The target is the TEP-1 C-terminal beta-propeller domain-containing protein from Nostocales.

Target sequence: MALTPDGKTVIYHSYNTIKIWDLVTGTESFTLQGHSSLVEAIALTPDGKTLISASRDNTIKIWDLATRKEIATFTGESPINCCTVAPDGVTIVAGEESGRLHFLRLQGKVTDE

Starting binder sequence: SENDLYTDKMLKQIIRFVRRMVKSGRMSREAAIEFLNAIIEEYEKDGYYEHAEALKALIKEIQ

Co-folded model of the target and the binder:
């Protein structure tokens, strides 16, 4: 689960979806759909603009929260069970159930190293 | 079931997150209670009554 830097929004995963909750209005704002299996982890960039999700569908997805769109998808060989954004705000680390690691970078477009 | 195990894990994450956010002052008690009540409604709708009761207990703790 994540809280946006302005403290106004909670982001959490629910089965195959990611839900955005508005703390100011006390209502669900919108839902991010695209994963085909359980979302296991999410991470938010320090600027609050980009969301990373890891799923048992073997994918890592990158989301633009302002447009509510999936902007990139990376496919592993097994379920992705964790993800984090490094302190630099641009490096993403995600782990497969197998123990394999993915290192991705945000450079206007997401690239896999 | 896979959904039951997932829901158990999510319940623990929700409880830990809300406690941390309220204790730090990043989330108000009122906002936390509204959020938890919405999750309680979904749990009861889906038949996860024990999970809903755990969140109701958290609301009492926060109040």
């Amino acid at each position: 689960m994540a809280l946006t830097p302005d403290g106004k929004t909670v982001i959490y995963h629910s089965y195959n979806t990611i839900k955005i909750w508005d703390l100011v209005t006390g209502t669900e704002s919108f839902t991010l759909q695209g994963h085909s299996s359980l979302v296991e982890a999410i991470a938010l960039t320090p600027d609050g603009k980009t969301l990373i999700s890891a799923s048992r569908d073997n994918t890592i997805k990158i989301w633009d929260l302002a447009t509510r769109k999936e902007i990139a998808t990376f496919t592993g060989e097994s379920p992705i069970n964790c993800c984090t954004v490094a302190p630099d705000g641009v490096t993403i680390v995600a782990g497969e159930e197998s123990g394999r690691l993915h290192f991705l970078r945000l450079q206007g477009k997401v690239t896999d190293e | 079931s896979e959904n039951d195990l997932y829901t158990d894990k999510m319940l623990k994450q929700i409880i830990r997150f809300v406690r941390r956010m309220v204790k730090s002052g990043r989330m108000s008690r009122e906002a936390a209670i509204e959020f938890l009540n919405a999750i309680i409604e979904e749990y009861e709708k889906d038949g996860y009554y024990e999970h809903a009761e755990a969140l109701k207990a958290l609301i009492k703790e926060i109040q």

Every structure and effect described here comes from computational prediction, and none has been measured.

## Mutant 1

If Lys9→Tyr/Phe17→Asn were made in the starting binder, our first baseline, binding would probably be severely compromised. Both positions lie in helix 1. Lys9 forms a salt bridge with target Glu40, whereas tyrosine finds no lasting partner. Phe17 rests against the target's hydrophobic Met1, Ala2, Leu3 and Val10, of which the small, polar asparagine keeps only Met1. The binder's Glu2 also loses its salt bridge to target Arg56. Either mutation could be costly, so we keep the baseline.

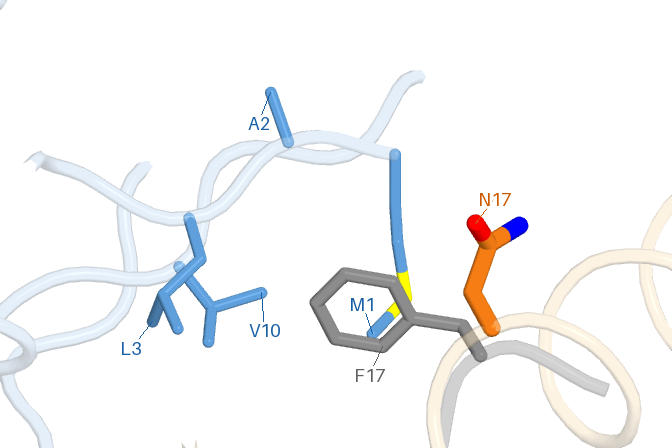
Phe17→Asn beside target Met1, Ala2, Leu3 and Val10, with the old side chain gray, the new one orange and target residues blue. Throughout, dashed lines are the polar contacts of just the one model drawn; a bond that most other predictions lack is treated as absent in the text.

## Mutant 2

Judged against the baseline, Met21→Tyr/Glu34→Asn confers no appreciable change in predicted binding. Tyrosine in helix 1 leans on target Leu3 just as methionine does. In helix 2, Glu34 only grazes target Trp21 and Gly26, and asparagine only grazes Trp21. With so little altered, the baseline stays.

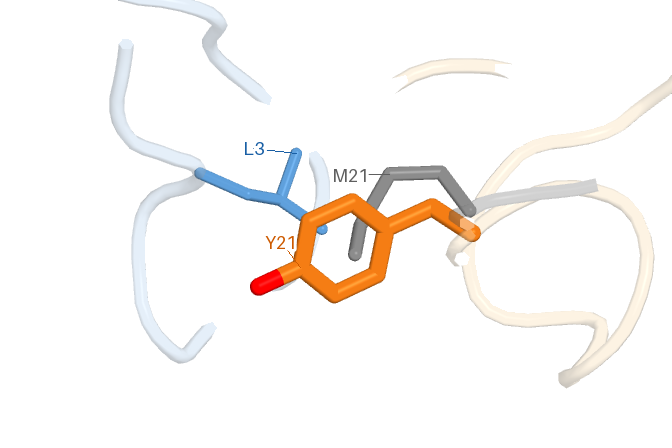
Met21→Tyr beside target Leu3.

## Mutant 3

Introduced into the binder, Phe17→Val gives a lower predicted affinity. Valine is hydrophobic but short, retaining target Met1 while losing Ala2, Leu3 and Val10. A new hydrogen bond from binder Gln13 to the Met1 backbone does not make up the difference. This single mutation suggests that the patch needs reach as well as nonpolar character, and Phe17 remains.

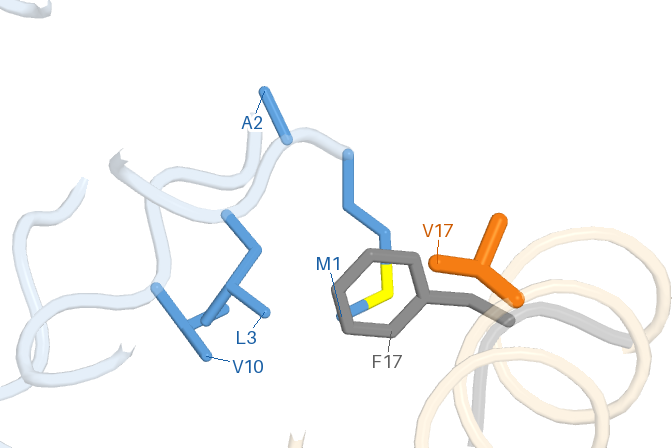
Phe17→Val with target Met1, Ala2, Leu3 and Val10.

## Mutant 4

Relative to the baseline, Thr7→His lowers the modelled affinity. Histidine preserves this helix 1 position's hydrogen bond to target Tyr15 and adds packing there. However, binder Asn3 loses touch with Tyr15, and binder Tyr6 with target Val39. The bulkier ring may disturb its neighbors, so a local gain can be a net loss. We retain threonine.

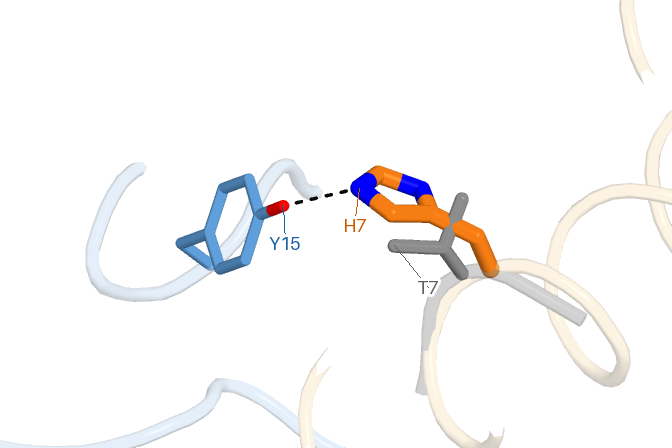
Thr7→His next to target Tyr15.

## Mutant 5

Comparing Met27→Ile with the baseline, the advantage in predicted binding goes to the mutant. From the loop between the binder's helices, methionine contacts target Leu23, while isoleucine engages both Leu23 and Leu3. Its branched, less flexible side chain probably fits better between these leucines. This mutant becomes the baseline.

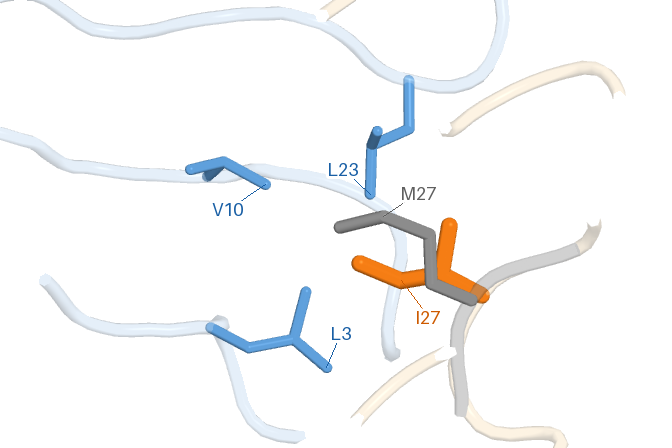
Met27→Ile among target Leu3, Val10 and Leu23.

## Mutant 6

In the model, Glu2→Phe/Met21→Glu seems inconsequential for binding. Glu2, at the start of helix 1, lies against target Leu38 and pairs with the charge of Arg56. Phenylalanine touches both but cannot form the salt bridge. Glutamate at 21 retains only a faint contact with target Leu3. Both positions appear tolerant, although opposing effects could cancel. Neither mutation is adopted.

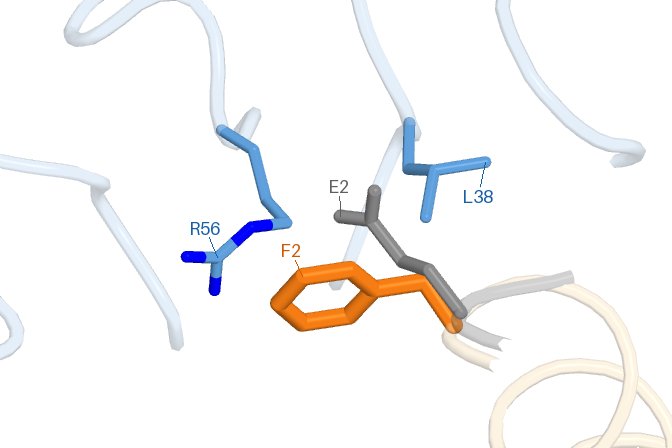
Glu2→Phe with target Leu38 and Arg56.

## Mutant 7

If Met10→Gln/Ile27→Thr were made, binding would probably be much weaker. In helix 1, glutamine trades methionine's packing against target His13 for a hydrogen bond to that residue's backbone. In the loop, threonine loses target Leu3 and scarcely reaches Leu23. Each mutation replaces a nonpolar side chain with a polar one, so lost hydrophobic contact is a plausible cause, though we cannot divide the blame. The baseline stands.

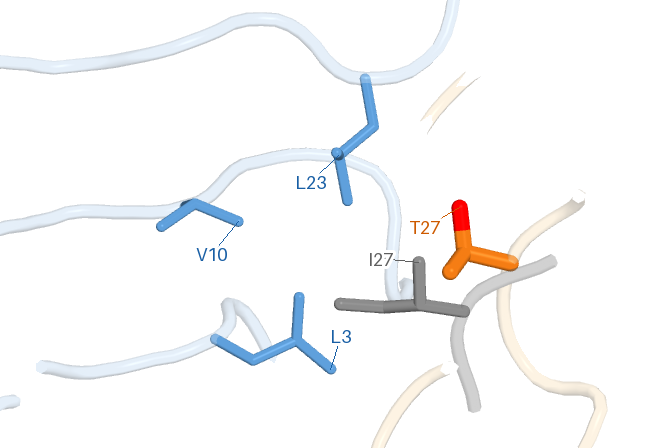
Ile27→Thr among target Leu3, Val10 and Leu23.

## Mutant 8

Judged against the baseline, Glu34→Lys/Ala38→Glu confers diminished predicted binding. Lysine, like the glutamate before it, only skims target Trp21 and Gly26. One turn along helix 2, Glu38 preserves alanine's contact with Trp21 but brings a negative charge near target Glu28. Repulsion might contribute, but this pair cannot establish that. Both mutations are dropped.

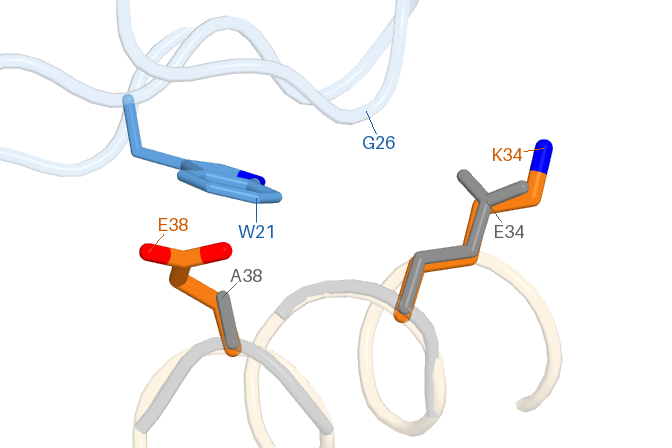
Glu34→Lys and Ala38→Glu near target Trp21 and Gly26.

## Mutant 9

Introduced together, Met21→His/Phe35→Leu give an improved predicted affinity. Histidine maintains the contact with target Leu3. In helix 2, leucine keeps target Val10 and Trp21 but gives up phenylalanine's contacts with Met1 and Tyr12. Meanwhile, binder Arg26 gains a hydrogen bond to the backbone of target Thr4, and binder Glu34 settles against target Gly26. The smaller leucine may let the binder seat more closely, but neither mutation is tested alone. Both enter the baseline.

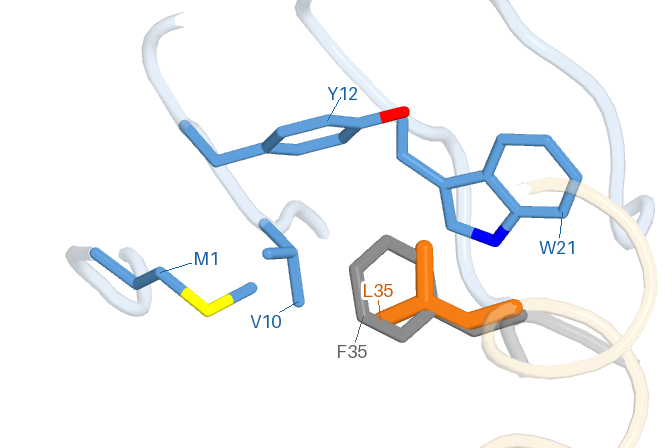
Phe35→Leu with target Met1, Val10, Tyr12 and Trp21.

## Mutant 10

Relative to the new baseline, Phe17→Arg/His21→Ala sharply lowers the expected affinity. Arginine touches target Met1 and hydrogen-bonds to its backbone, but abandons Ala2, Leu3 and Val10. Alanine no longer holds Leu3, and binder Arg26 loses its bond to target Thr4. The result fits the earlier replacements of Phe17, though shortening residue 21 may add to the damage. We keep Phe17 and His21.

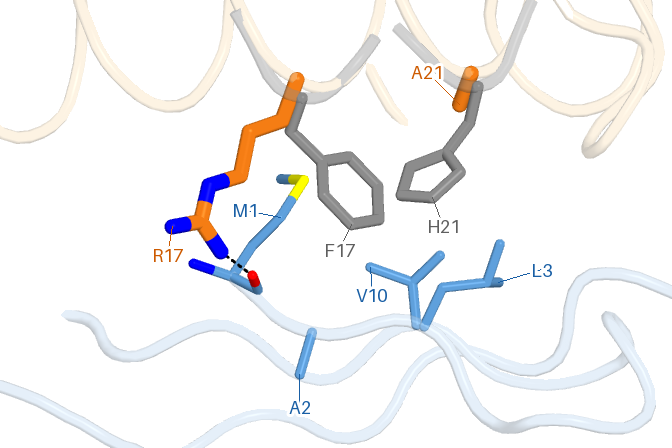
Phe17→Arg and His21→Ala with target Met1, Ala2, Leu3 and Val10.

## Mutant 11

Between Ala31→Phe and the baseline, predicted binding favors the baseline by a wide margin. Alanine in helix 2 sits against target Leu23, and phenylalanine extends that contact to Gly26. Yet binder Glu34 loses Gly26, and the distant binder Tyr6 loses a hydrogen bond to target His13. The ring probably wedges into a space suited to a methyl group and shifts the binder. Alanine stays.

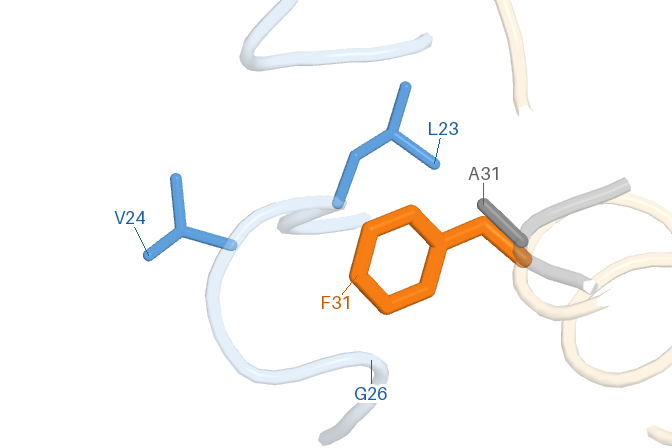
Ala31→Phe near target Leu23, Val24 and Gly26.

## Mutant 12

It seems that Asn3→Phe makes little difference to predicted binding. Near the start of helix 1, asparagine rests on target Tyr15, and phenylalanine reaches Leu38 as well. The contacts do not explain why this extra packing earns nothing. The baseline is unchanged.

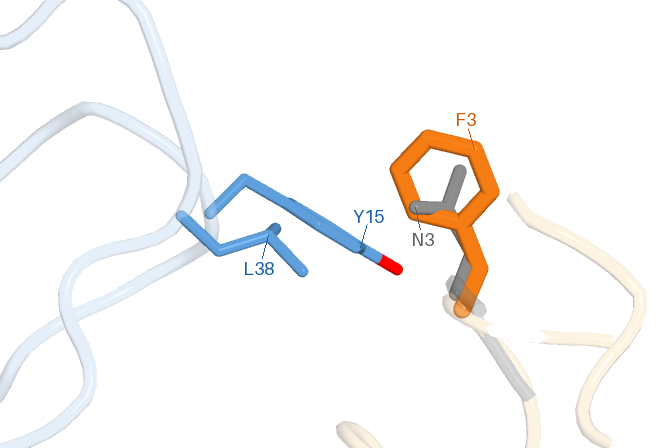
Asn3→Phe with target Tyr15 and Leu38.

## Mutant 13

If Gln13→Glu/Ala38→Glu were made, binding would probably be about the same. Gln13 in helix 1 merely brushes target Met1 and His13, whereas glutamate lies against Met1 and hydrogen-bonds to its backbone. Glu38 again touches target Trp21 and approaches the like-charged Glu28. Either Glu13 offsets a penalty, or Glu38 costs little and the loss in mutant 8 owes more to Lys34. We carry neither mutation forward.

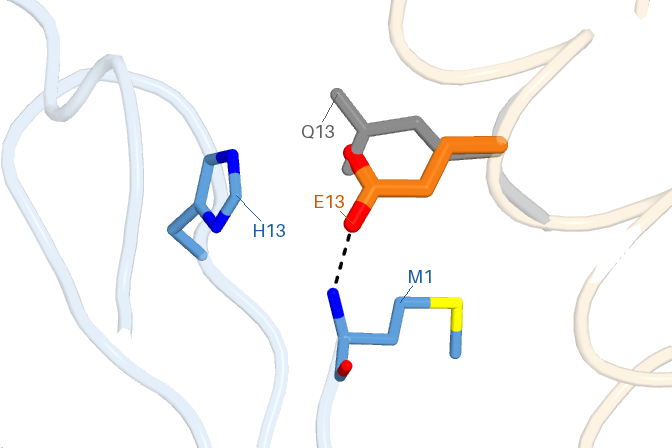
Gln13→Glu beside target Met1 and His13.

## Mutant 14

Judged against the baseline, Tyr6→Phe/Glu42→Ile confers greatly diminished predicted binding. The model cannot place this mutant reliably, so we can reason only from the baseline's contacts. Tyr6 in helix 1 nestles among target His13, Tyr15, Leu38 and Val39, hydrogen-bonding to His13 and the backbones of Tyr15 and Val39. Phenylalanine lacks the hydroxyl for such bonds. Isoleucine in helix 2 removes Glu42's salt bridge with target Lys19, along with a like-charge approach to Glu28. Either polar loss could be responsible, and both original residues stay.

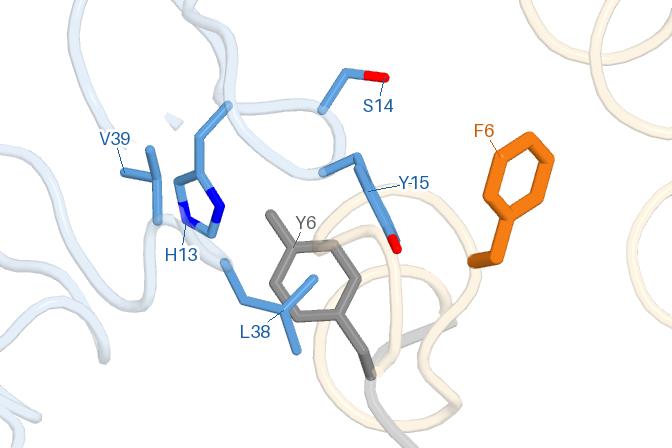
Tyr6→Phe, laid onto the earlier design's pose, with target His13, Ser14, Tyr15, Leu38 and Val39.

## Mutant 15

Introduced into the binder, Glu34→Gln leaves the computed affinity essentially conserved. Glutamine has nearly the same shape as glutamate and meets target Gly26 in the same way. The negative charge therefore appears dispensable, but removing it offers no gain, and Glu34 remains.

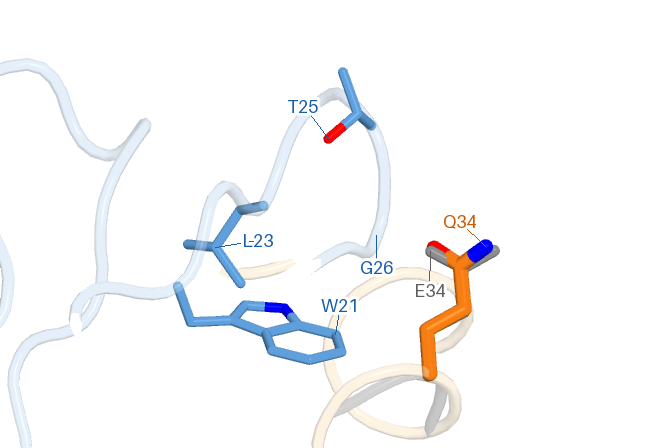
Glu34→Gln near target Trp21, Leu23, Thr25 and Gly26.

## Mutant 16

Relative to the baseline, Phe17→Glu greatly lowers the predicted affinity. Glutamate keeps only target Met1, and new contacts with Met1 from binder Gln13 and Val18 do not rescue it. Every replacement at 17 loses target Ala2, Leu3 and Val10, which points to coverage of this patch as the ring's job. A charge beside that nonpolar surface probably adds a desolvation cost. Phe17 is retained.

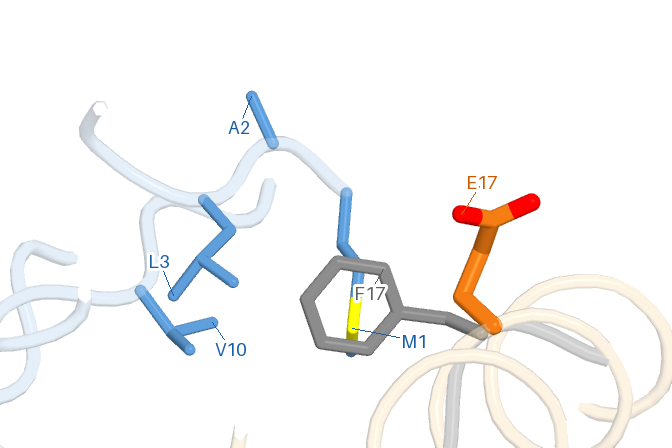
Phe17→Glu with target Met1, Ala2, Leu3 and Val10.

## Mutant 17

Between Ile14→Glu and the baseline, predicted binding is roughly a tie. Glutamate takes over isoleucine's contact with target Met1, although binder Asn3 slips away from target Tyr15. Only one turn of helix 1 from Phe17, a charge is tolerated, perhaps because glutamate's methylene groups supply the packing. The baseline keeps isoleucine.

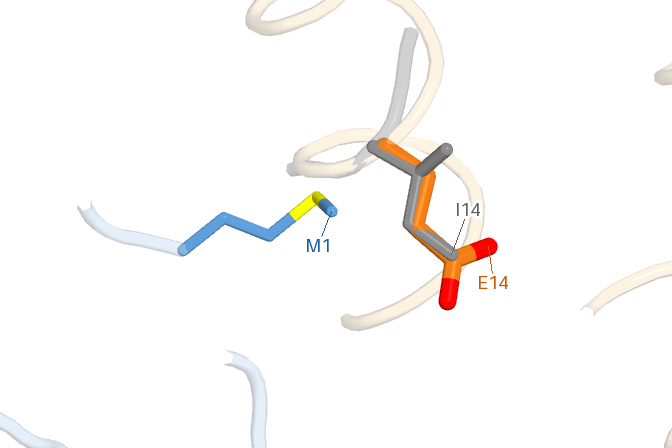
Ile14→Glu beside target Met1.

## What the target wants

The best design is mutant 9, which carries Met21→His/Met27→Ile/Phe35→Leu. It has a confidently modelled interface and is predicted to bind better than the starting binder.

Final binder sequence: SENDLYTDKMLKQIIRFVRRHVKSGRISREAAIELLNAIIEEYEKDGYYEHAEALKALIKEIQ

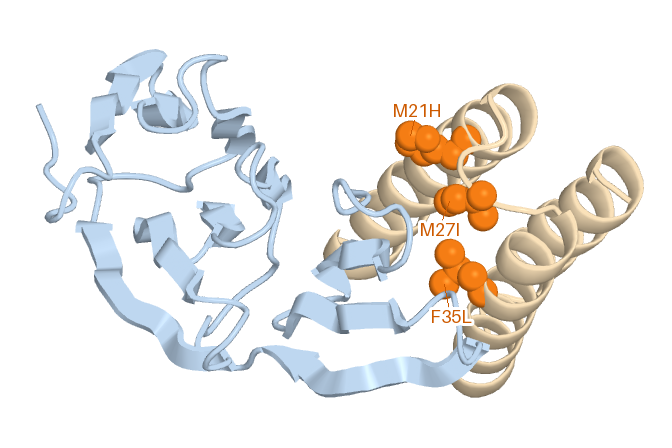
The final complex, with the target pale blue, the binder pale orange and side chains that differ from the start as orange spheres.

The predictions favor well-fitted hydrophobic side chains at the target's nonpolar surface. Binder position 17 needs a large nonpolar group, such as phenylalanine, across target Met1, Ala2, Leu3 and Val10. Position 27 prefers isoleucine between target Leu3 and Leu23, while position 31 should stay small beside Leu23. Leucine at 35, against target Val10 and Trp21, is favored in combination with histidine at 21.

On evidence from paired mutations only, it is prudent to preserve binder Tyr6 and its hydrogen bonds around target His13, Tyr15 and Val39, Met10 against target His13, and Glu42 opposite target Lys19. Binder positions 2, 3, 13, 14, 21 and 34 each accept some substitution with little predicted effect.

The models argue against short or charged residues at 17, bulky rings at 7 and 31, and, less certainly, polar replacements at 10 and 27 or lysine at 34 combined with glutamate at 38. An added contact is not enough in itself, particularly when it displaces those the binder already makes.